# A minibinder against a bacterial MazF family protein

The surface covered by the binder on this MazF family transcriptional regulator included an exposed strand edge, a largely hydrophobic helix near the C-terminus, and neighbouring strands and loops bearing aromatic and polar side chains. All structures and binding outcomes described here were computed, and none was measured.

Target sequence: MAAFGRASVVLVEFPFSDLSKTKLRPAVVLAQANQQDWFLCQITSNAGIDDKAIEIKDTDFVTGSLRQKSFARPDKIFTGHEVLINRRVGILRDDATSKLIEVVVSILRQK

Starting binder, 66 residues: MRKFYFIYLNGVSFLISAEGEKKVRKEIYKLLSNLLDGEDAKELKKYIEDKFSKASDKEIKKFFKR

Folding the sequences together gives this model.
Amino acid sequence: MAAFGRASVVLVEFPFSDLSKTKLRPAVVLAQANQQDWFLCQITSNAGIDDKAIEIKDTDFVTGSLRQKSFARPDKIFTGHEVLINRRVGILRDDATSKLIEVVVSILRQK
Amino acid sequence: MRKFYFIYLNGVSFLISAEGEKKVRKEIYKLLSNLLDGEDAKELKKYIEDKFSKASDKEIKKFFKR
């Protein structure tokens, strides 16, 4: 049983952070990259970060929440090894996750 | 040893942690195949085949900038 998968909202340790300190950042799990690696979509609390950011509302969660107003960045995708994924803080509804993925796809299809 | 690789593809920035370019290519190709139909996926795979490199510290910091 996986502790997280597609649609999970997780806290991830940044792997290039100062070795004396680590920082946890929220992200949406989009897909498994391989057996131990996952594709993640960056989350920010900065409403003005860019025009592509998509608000994650409390009503978008099946369970859990983020403590502050949050935005997924569909143009910022990274891989995380499962060891660096600290914990799951929520699960998004399927429609919210699909909408996010559709935005990622639409950006990739731009000419 | 894992390293970070940066790929910019049609407006999407990818930061991938992998043990080498072959594994980066395998992971990104799998993602593109899952997200796009065959023609779009094939075109993008061809584009990125030789167009990514180890990420600099500056690129990593910019990727996570608030």
């Amino acid at each position: 049983m996986a502790a997280f998968g597609r649609a999970s909202v997780v806290l991830v340790e940044f792997p290039f952070s100062d070795l004396s300190k680590t920082k946890l950042r929220p992200a949406v799990v989009l897909a498994q990259a391989n057996q131990q690696d996952w594709f993640l979509c960056q989350i920010t609390s900065n409403a003005g970060i860019d025009d592509k950011a998509i608000e994650i509302k409390d009503t978008d969660f099946v369970t859990g929440s983020l403590r502050q107003k949050s935005f997924a960045r569909p143009d910022k995708i990274f891989t995380g090894h499962e060891v660096l994924i600290n914990r799951r803080v929520g699960i998004l509804r399927d429609d919210a996750t699909s909408k996010l993925i559709e935005v990622v796809v639409s950006i990739l299809r731009q000419k | 040893m894992r390293k970070f690789y940066f790929i910019y593809l049609n407006g999407v920035s990818f930061l991938i942690s992998a043990e080498g370019e072959k594994k980066v290519r395998k992971e990104i190709y799998k993602l593109l195949s899952n997200l796009l139909d065959g023609e779009d996926a094939k075109e993008l795979k061809k584009y990125i085949e030789d167009k990514f490199s180890k990420a600099s510290d500056k690129e990593i910091k910019k990727f996570f900038k608030r």

The binder's second strand paired with the backbone of target Asp75, Ile77 and Thr79. Its first helix lay against target Ala33 and Phe39, and its third helix reached target Phe14 and Phe78. Each trial was made on the best design so far, called the parent, and compared with it.

## The first helix, its following loop and the sheet

In trial 1, the Asp37Asn and Phe64Leu mutant showed diminished predicted binding. Binder residue 37 lost its charge and its salt bridge to target Arg109. Leu64 still touched target Phe14 and gained a backbone hydrogen bond to target Arg25, but no longer reached target Phe78. Either loss could have mattered, and the parent was kept.

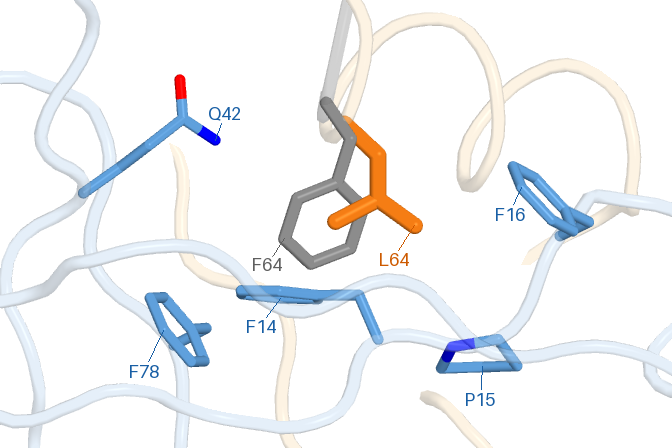
Phe64Leu near target Phe14, Gln42 and Phe78, with the old side chain gray, the new one orange and target residues blue. In every panel, a dashed line is a polar contact in that particular model; the description keeps to bonds found in a majority of the models.

In trial 2, Glu27Gln with Leu36Thr weakened predicted binding. Binder Gln27 removed a like-charge pairing with target Asp37 and reached target Phe39, but lost the hydrogen bond to target Asn34. Binder residue 36 shifted from target Arg109 to Val105, and binder Asp37 lost its salt bridge. Any electrostatic relief was apparently outweighed, and neither change was retained.

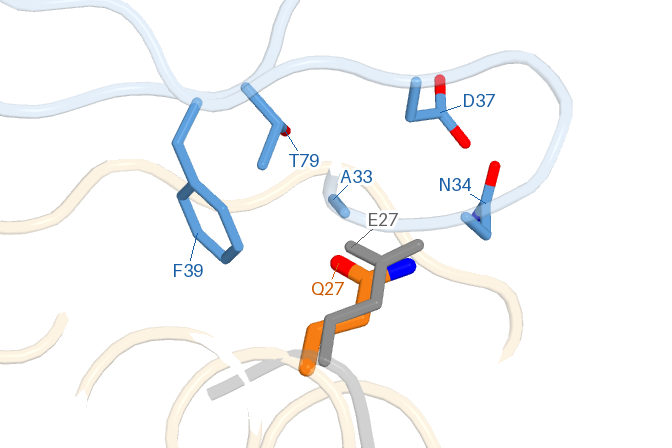
Glu27Gln beside target Ala33, Asn34, Asp37 and Phe39.

Trial 3 set Leu35Lys against the parent, and the predicted advantage went to the parent. The leucine had lightly brushed target Ile101, Val104, Val105 and Leu108, whereas the lysine lay close to target Arg6. A positive charge probably fitted poorly between a hydrophobic helix face and another positive group.

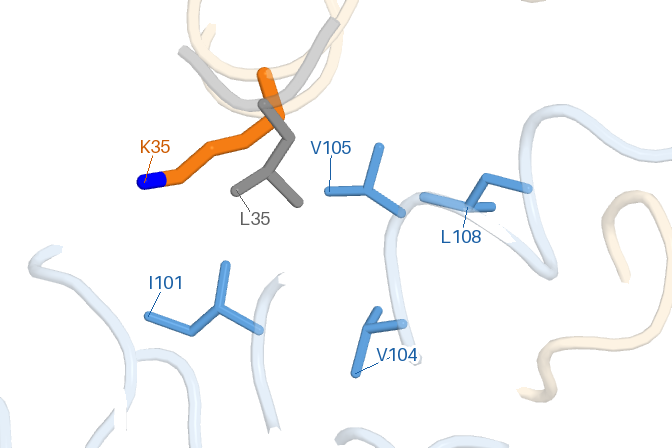
Leu35Lys with target Ile101, Val104, Val105 and Leu108.

Taken together, Leu9Glu and Leu36Val in trial 4 appeared to disfavor modelled binding strongly. Binder Leu9 had rested on target Leu108, which Glu9 only grazed, and a carboxylate is a poor partner for leucine. Binder Val36, like the threonine before it, moved to target Val105, and binder Asp37 again lost its salt bridge. The two effects could not be separated, and the parent stayed.

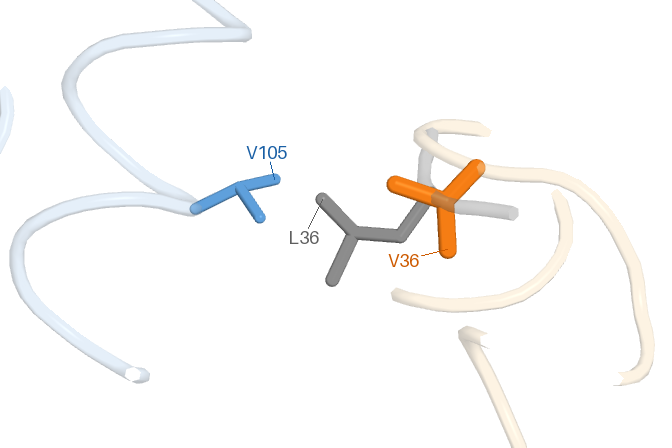
Leu36Val near target Val105, with the old binder laid onto the new pose.

Upon Leu15Gly and Phe64Pro in trial 5, the complex was predicted to form far less readily. Binder Gly15 kept the backbone pairing with target Ile77 and Thr79, but Pro64 lost the packing against target Phe14 and Phe78. Glycine can loosen a strand and proline can distort a helix, so strain in the fold may have added to the cost. Both were discarded.

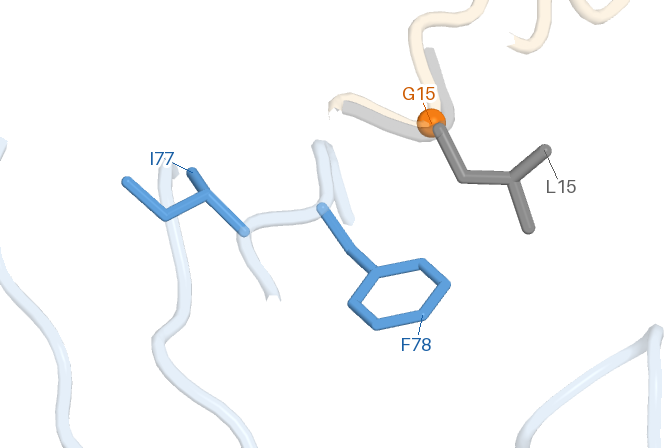
Leu15Gly beside target Ile77 and Phe78.

Carrying Glu27Asp and Arg66Gln, the modelled complex of trial 6 appeared more stable than the parent. The shorter binder Asp27 kept its contact with target Ala33 and its hydrogen bond to target Asn34, and added packing on target Phe39, though it remained near target Asp37. Binder Gln66, like the arginine, only skimmed the target. Neither change could be credited alone, and both passed into the new parent.

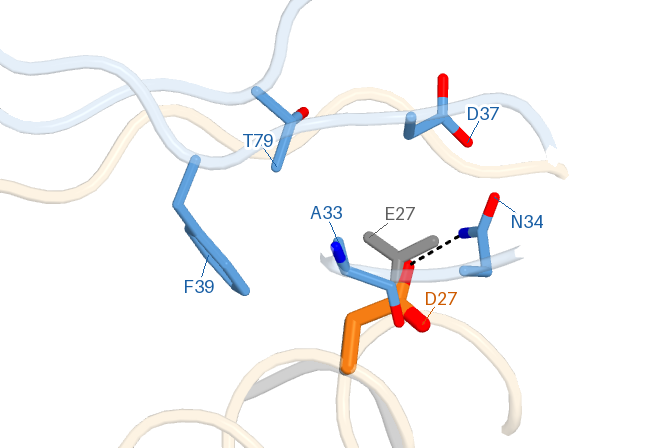
Glu27Asp among target Ala33, Asn34, Asp37 and Phe39.

## The third helix and the paired strand

In trial 7, predicted binding was diminished in the Phe64Leu mutant. Binder Phe64 had touched target Phe14, Phe16 and Phe78, and leucine again failed to reach Phe78. Made alone this time, the change suggested that a smaller hydrophobic side chain could not span the aromatic cluster as the ring did. Phenylalanine stayed.

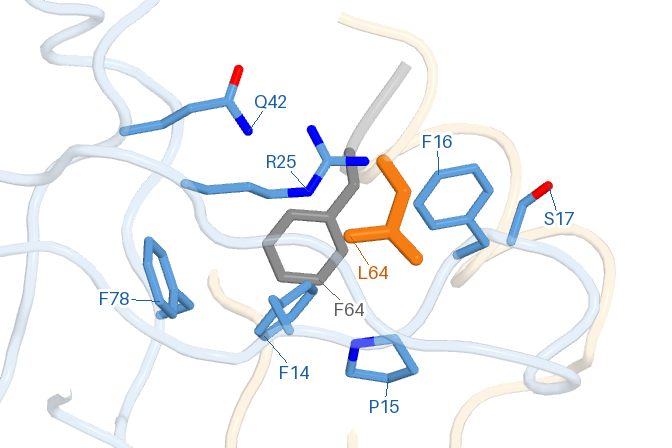
Phe64Leu with target Phe14, Phe16 and Phe78.

Phe63Thr, in trial 8, weakened computed binding. The binder's ring had lain across target Lys76, Ile77 and Phe78, while threonine touched only Lys76. The backbone hydrogen bond to target Gln42 passed to binder Phe64, leaving lost packing as the likelier cause. The change was dropped.

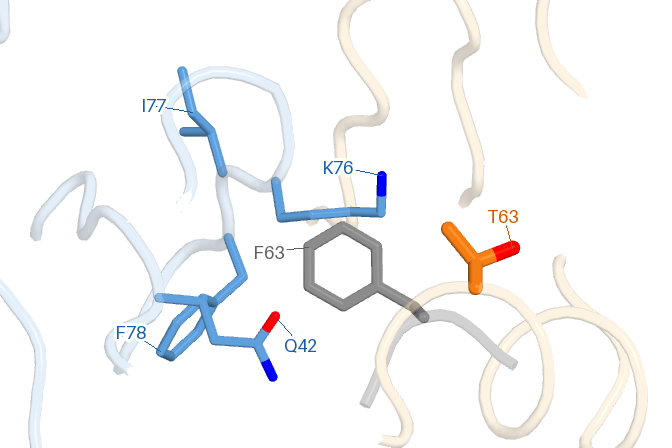
Phe63Thr near target Gln42, Lys76, Ile77 and Phe78.

Trial 9 compared Ser13Gln and Asp57Lys with the parent, and predicted binding was roughly tied. Binder Gln13 kept the strand pairing and added a hydrogen bond to target Lys76, while Lys57 reached target Phe16. Binder Phe63, however, lost contact with target Ile77. The added contacts brought no clear net benefit, so the parent remained.

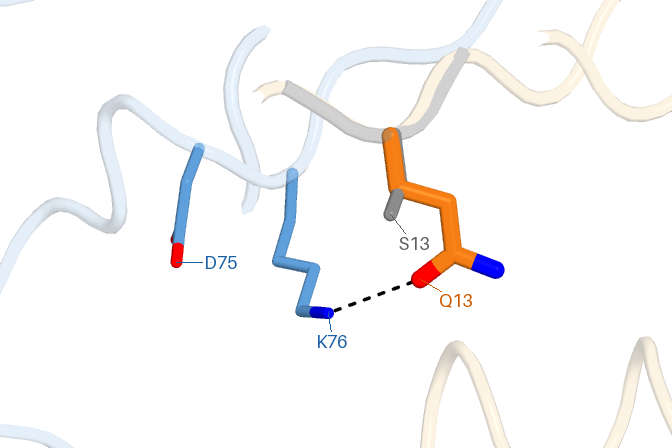
Ser13Gln beside target Asp75 and Lys76.

Taken on its own, Leu15Asn in trial 10 appeared to favor binding in the model. Binder Asn15 made the same backbone hydrogen bonds to target Ile77 and Thr79 as leucine, so local contacts did not explain the gain. Elsewhere, binder Lys30 engaged target Ala33 and binder Asn34 met target Ala31, while binder Asn10 and Phe14 stopped packing against target Leu108. The binder may have settled a little differently. This variant became the parent.

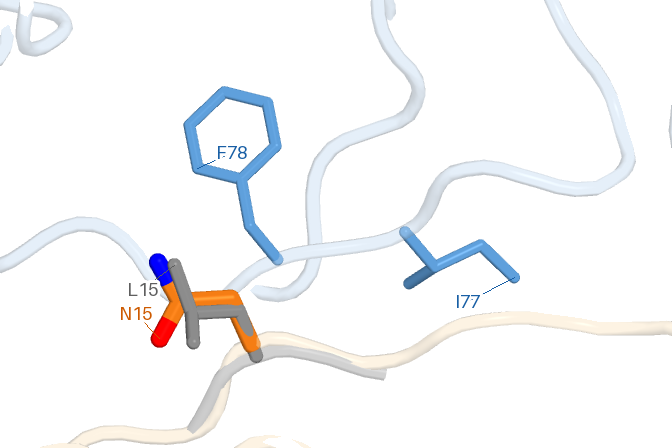
Leu15Asn beside target Ile77 and Phe78.

Upon Asp57Lys in trial 11, the complex was expected to form far less readily. Neither residue at binder position 57 held a lasting contact with the target, leaving no direct explanation. Binder Asn34 left target Ala31 and binder Tyr47 left target Arg109 as other contacts formed, so the charge reversal may have acted through the binder's fold or placement. Aspartate was retained.

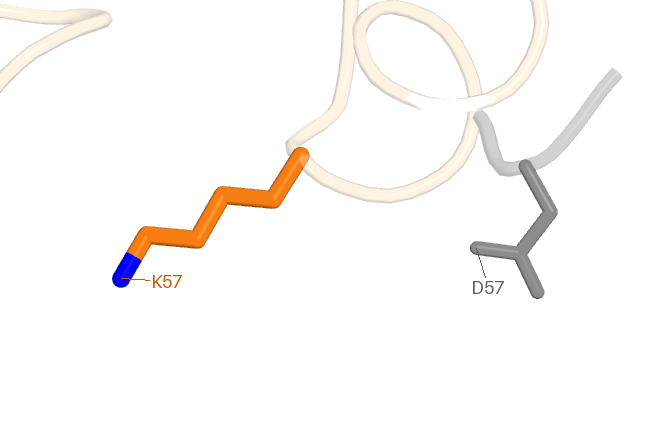
Asp57Lys, with the old binder laid onto the new pose and no target residue close enough to draw.

## The helical flanks and the C-terminal tail

Carrying Tyr8Asp and Lys23Gln, the computed complex of trial 12 appeared far less stable than the parent. Binder residue 8 had no steady partner on the target in either form, and residue 23 only grazed target Asn34. Binder Lys30 and Asn34 lost their hold on target Ala33 and Ala31. Aspartate is poorly suited to strands and may have disturbed the binder's sheet, though its effect was not isolated. Both changes were rejected.

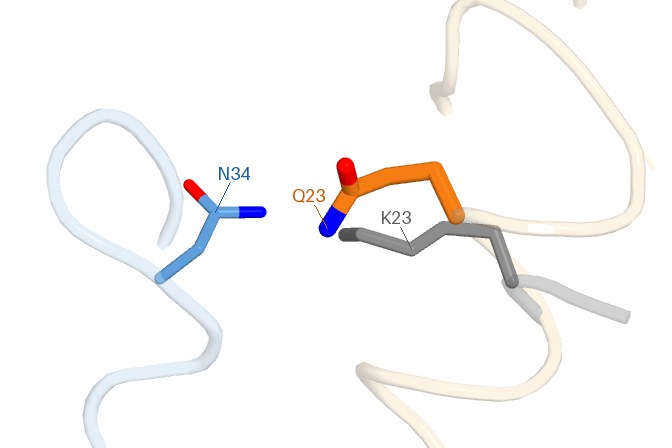
Lys23Gln near target Asn34.

In trial 13, the Phe63Val mutant had greatly diminished predicted binding. Binder Phe63 had nestled against target Phe14, Lys76, Ile77 and Phe78, with its backbone bonded to target Gln42. Valine maintained none of this. Together with the threonine result, this suggested that small branched side chains could not fill the site, whether polar or not. The parent was kept.

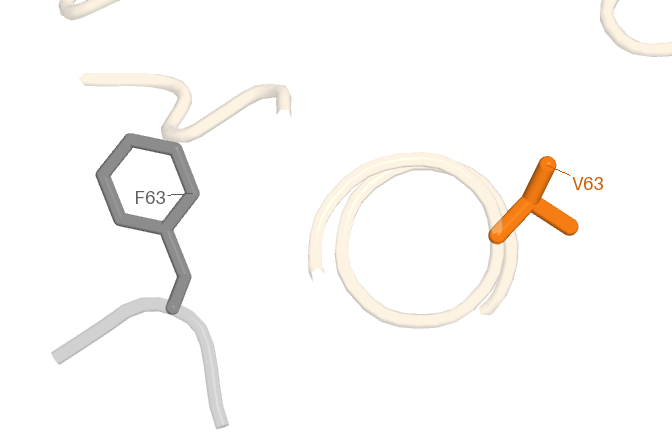
Phe63Val, with the old binder superposed on the new pose and no target residue near enough to show.

Lys30Arg with Asp40Glu, in trial 14, sharply weakened modelled binding. Binder Arg30 kept the hydrogen bond to the backbone of target Ala33 but lost the packing there, while the longer Glu40 formed a salt bridge with target Arg109. Binder Asn34, Leu35 and Leu36 came away from target Ala31, Ile101 and Val105. The new ion pair apparently did not repay the lost packing, and neither change was kept.

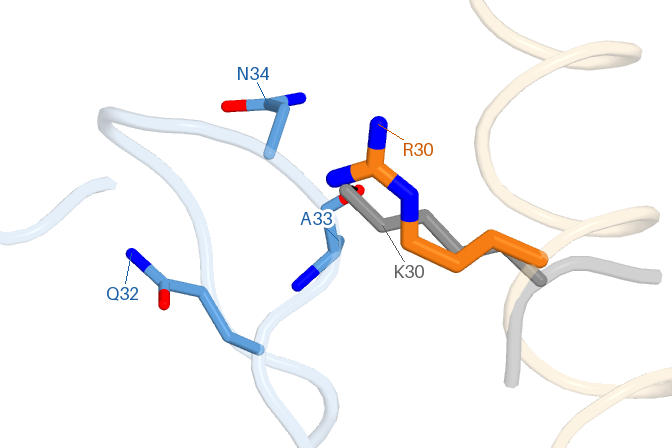
Lys30Arg beside target Gln32, Ala33 and Asn34.

Trial 15 set Lys65Glu against the parent, with a large predicted advantage to the parent. Binder Lys65 had leaned on target Ile49 and made a backbone hydrogen bond to target Arg73. Glutamate exchanged these for a salt bridge with target Lys23, and binder Leu35 and Leu44 lost contacts with target Ile101 and Leu108. The reversed charge may have drawn the tail out of a better position.

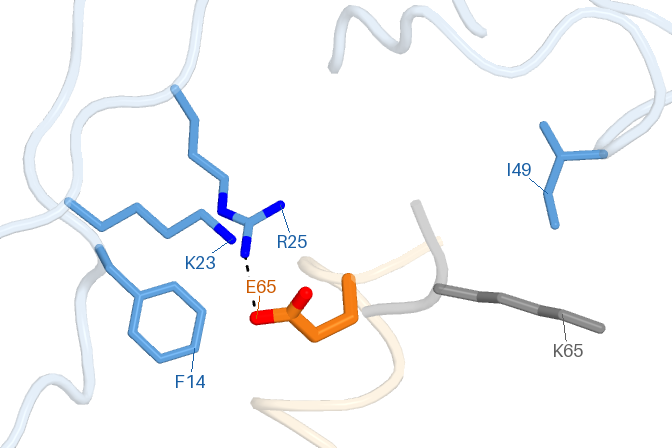
Lys65Glu with target Phe14, Lys23, Arg25 and Ile49.

## The strand edge and the adjoining helix

Taken together, Ser13Gln and Ile60Val in trial 16 appeared strongly unfavorable to predicted binding. Binder Gln13 again bonded to target Lys76, and Val60 gained a contact with target Phe16. Farther away, binder Asn34, Leu35 and Tyr47 lost packing on target Ala31, Ile101 and Arg109. The local gains may have come at the expense of the wider fit, and the pair was dropped.

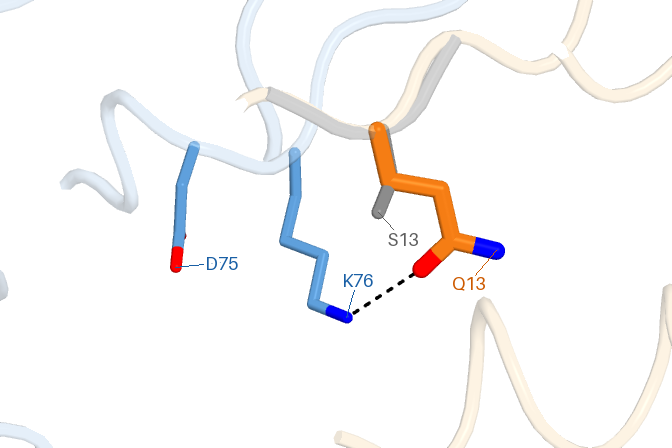
Ser13Gln with target Asp75 and Lys76.

Upon Ile16Val and Lys62Arg in trial 17, the complex was predicted to form much less readily. Binder Val16, one carbon smaller, still touched target Thr79 but no longer reached target Phe39. Binder Arg62 lost the backbone hydrogen bond to target Arg73, and neighbouring Phe63 lost its bond to target Gln42. Either of these conservative changes could have been responsible, and the parent stayed.

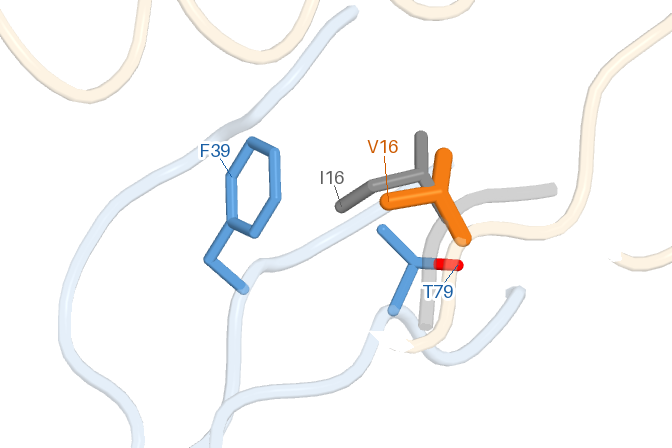
Ile16Val near target Phe39 and Thr79.

Carrying only Ser13Gln, the modelled complex of trial 18 appeared far less stable than the parent. Binder Gln13 preserved the strand pairing and both packed against and bonded to target Lys76, but binder Lys30 and Asn34 left target Ala33 and Ala31. Serine was retained. Ser13Gln and Asp57Lys had been tolerated together in trial 9, yet each was very costly alone after Leu15Asn. They may have offset one another, or the Asn15 parent may have been less tolerant of them.

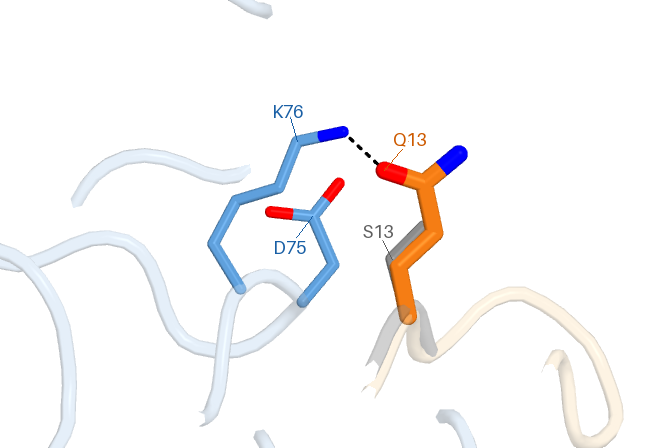
Ser13Gln next to target Asp75 and Lys76.

## The whole interface

The best design overall came from trial 10 and carried Leu15Asn, Glu27Asp and Arg66Gln. It was predicted to bind better than the start, and its interface was modelled with confidence.

Final binder: MRKFYFIYLNGVSFNISAEGEKKVRKDIYKLLSNLLDGEDAKELKKYIEDKFSKASDKEIKKFFKQ

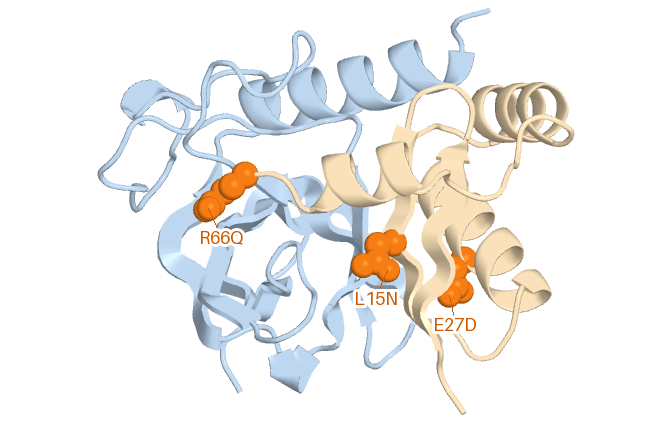
The final complex, with the target pale blue, the binder pale orange and the side chains changed by Leu15Asn, Glu27Asp and Arg66Gln as orange spheres.

The predictions favored a binder strand, residues 12 to 17, paired along target Asp75, Ile77 and Thr79. Asparagine was preferred to leucine at 15 and, in that setting, serine to glutamine at 13. Hydrophobic binder residues flanked the pairing: Leu9 and Val12 on target Leu108, Ile16 and Leu31 on target Phe39, and Leu35, Leu36 and Leu44 along the target's C-terminal helix. Single changes supported phenylalanine at binder positions 63 and 64, against the patch around target Phe14 and Phe78, and lysine over glutamate at 65. Binder Asp27 and Gln66 were favored as a pair.

The predictions disfavored shrinking either of those rings, placing lysine at binder position 35, and reversing the charge at 57 or 65 in the final design. Glutamate at 9, glycine at 15, valine at 16 and threonine or valine at 36 also fared poorly, though each was tried only alongside another change. Overall, the predictions favored preserving broad packing over adding a salt bridge or hydrogen bond that came with lost contacts elsewhere.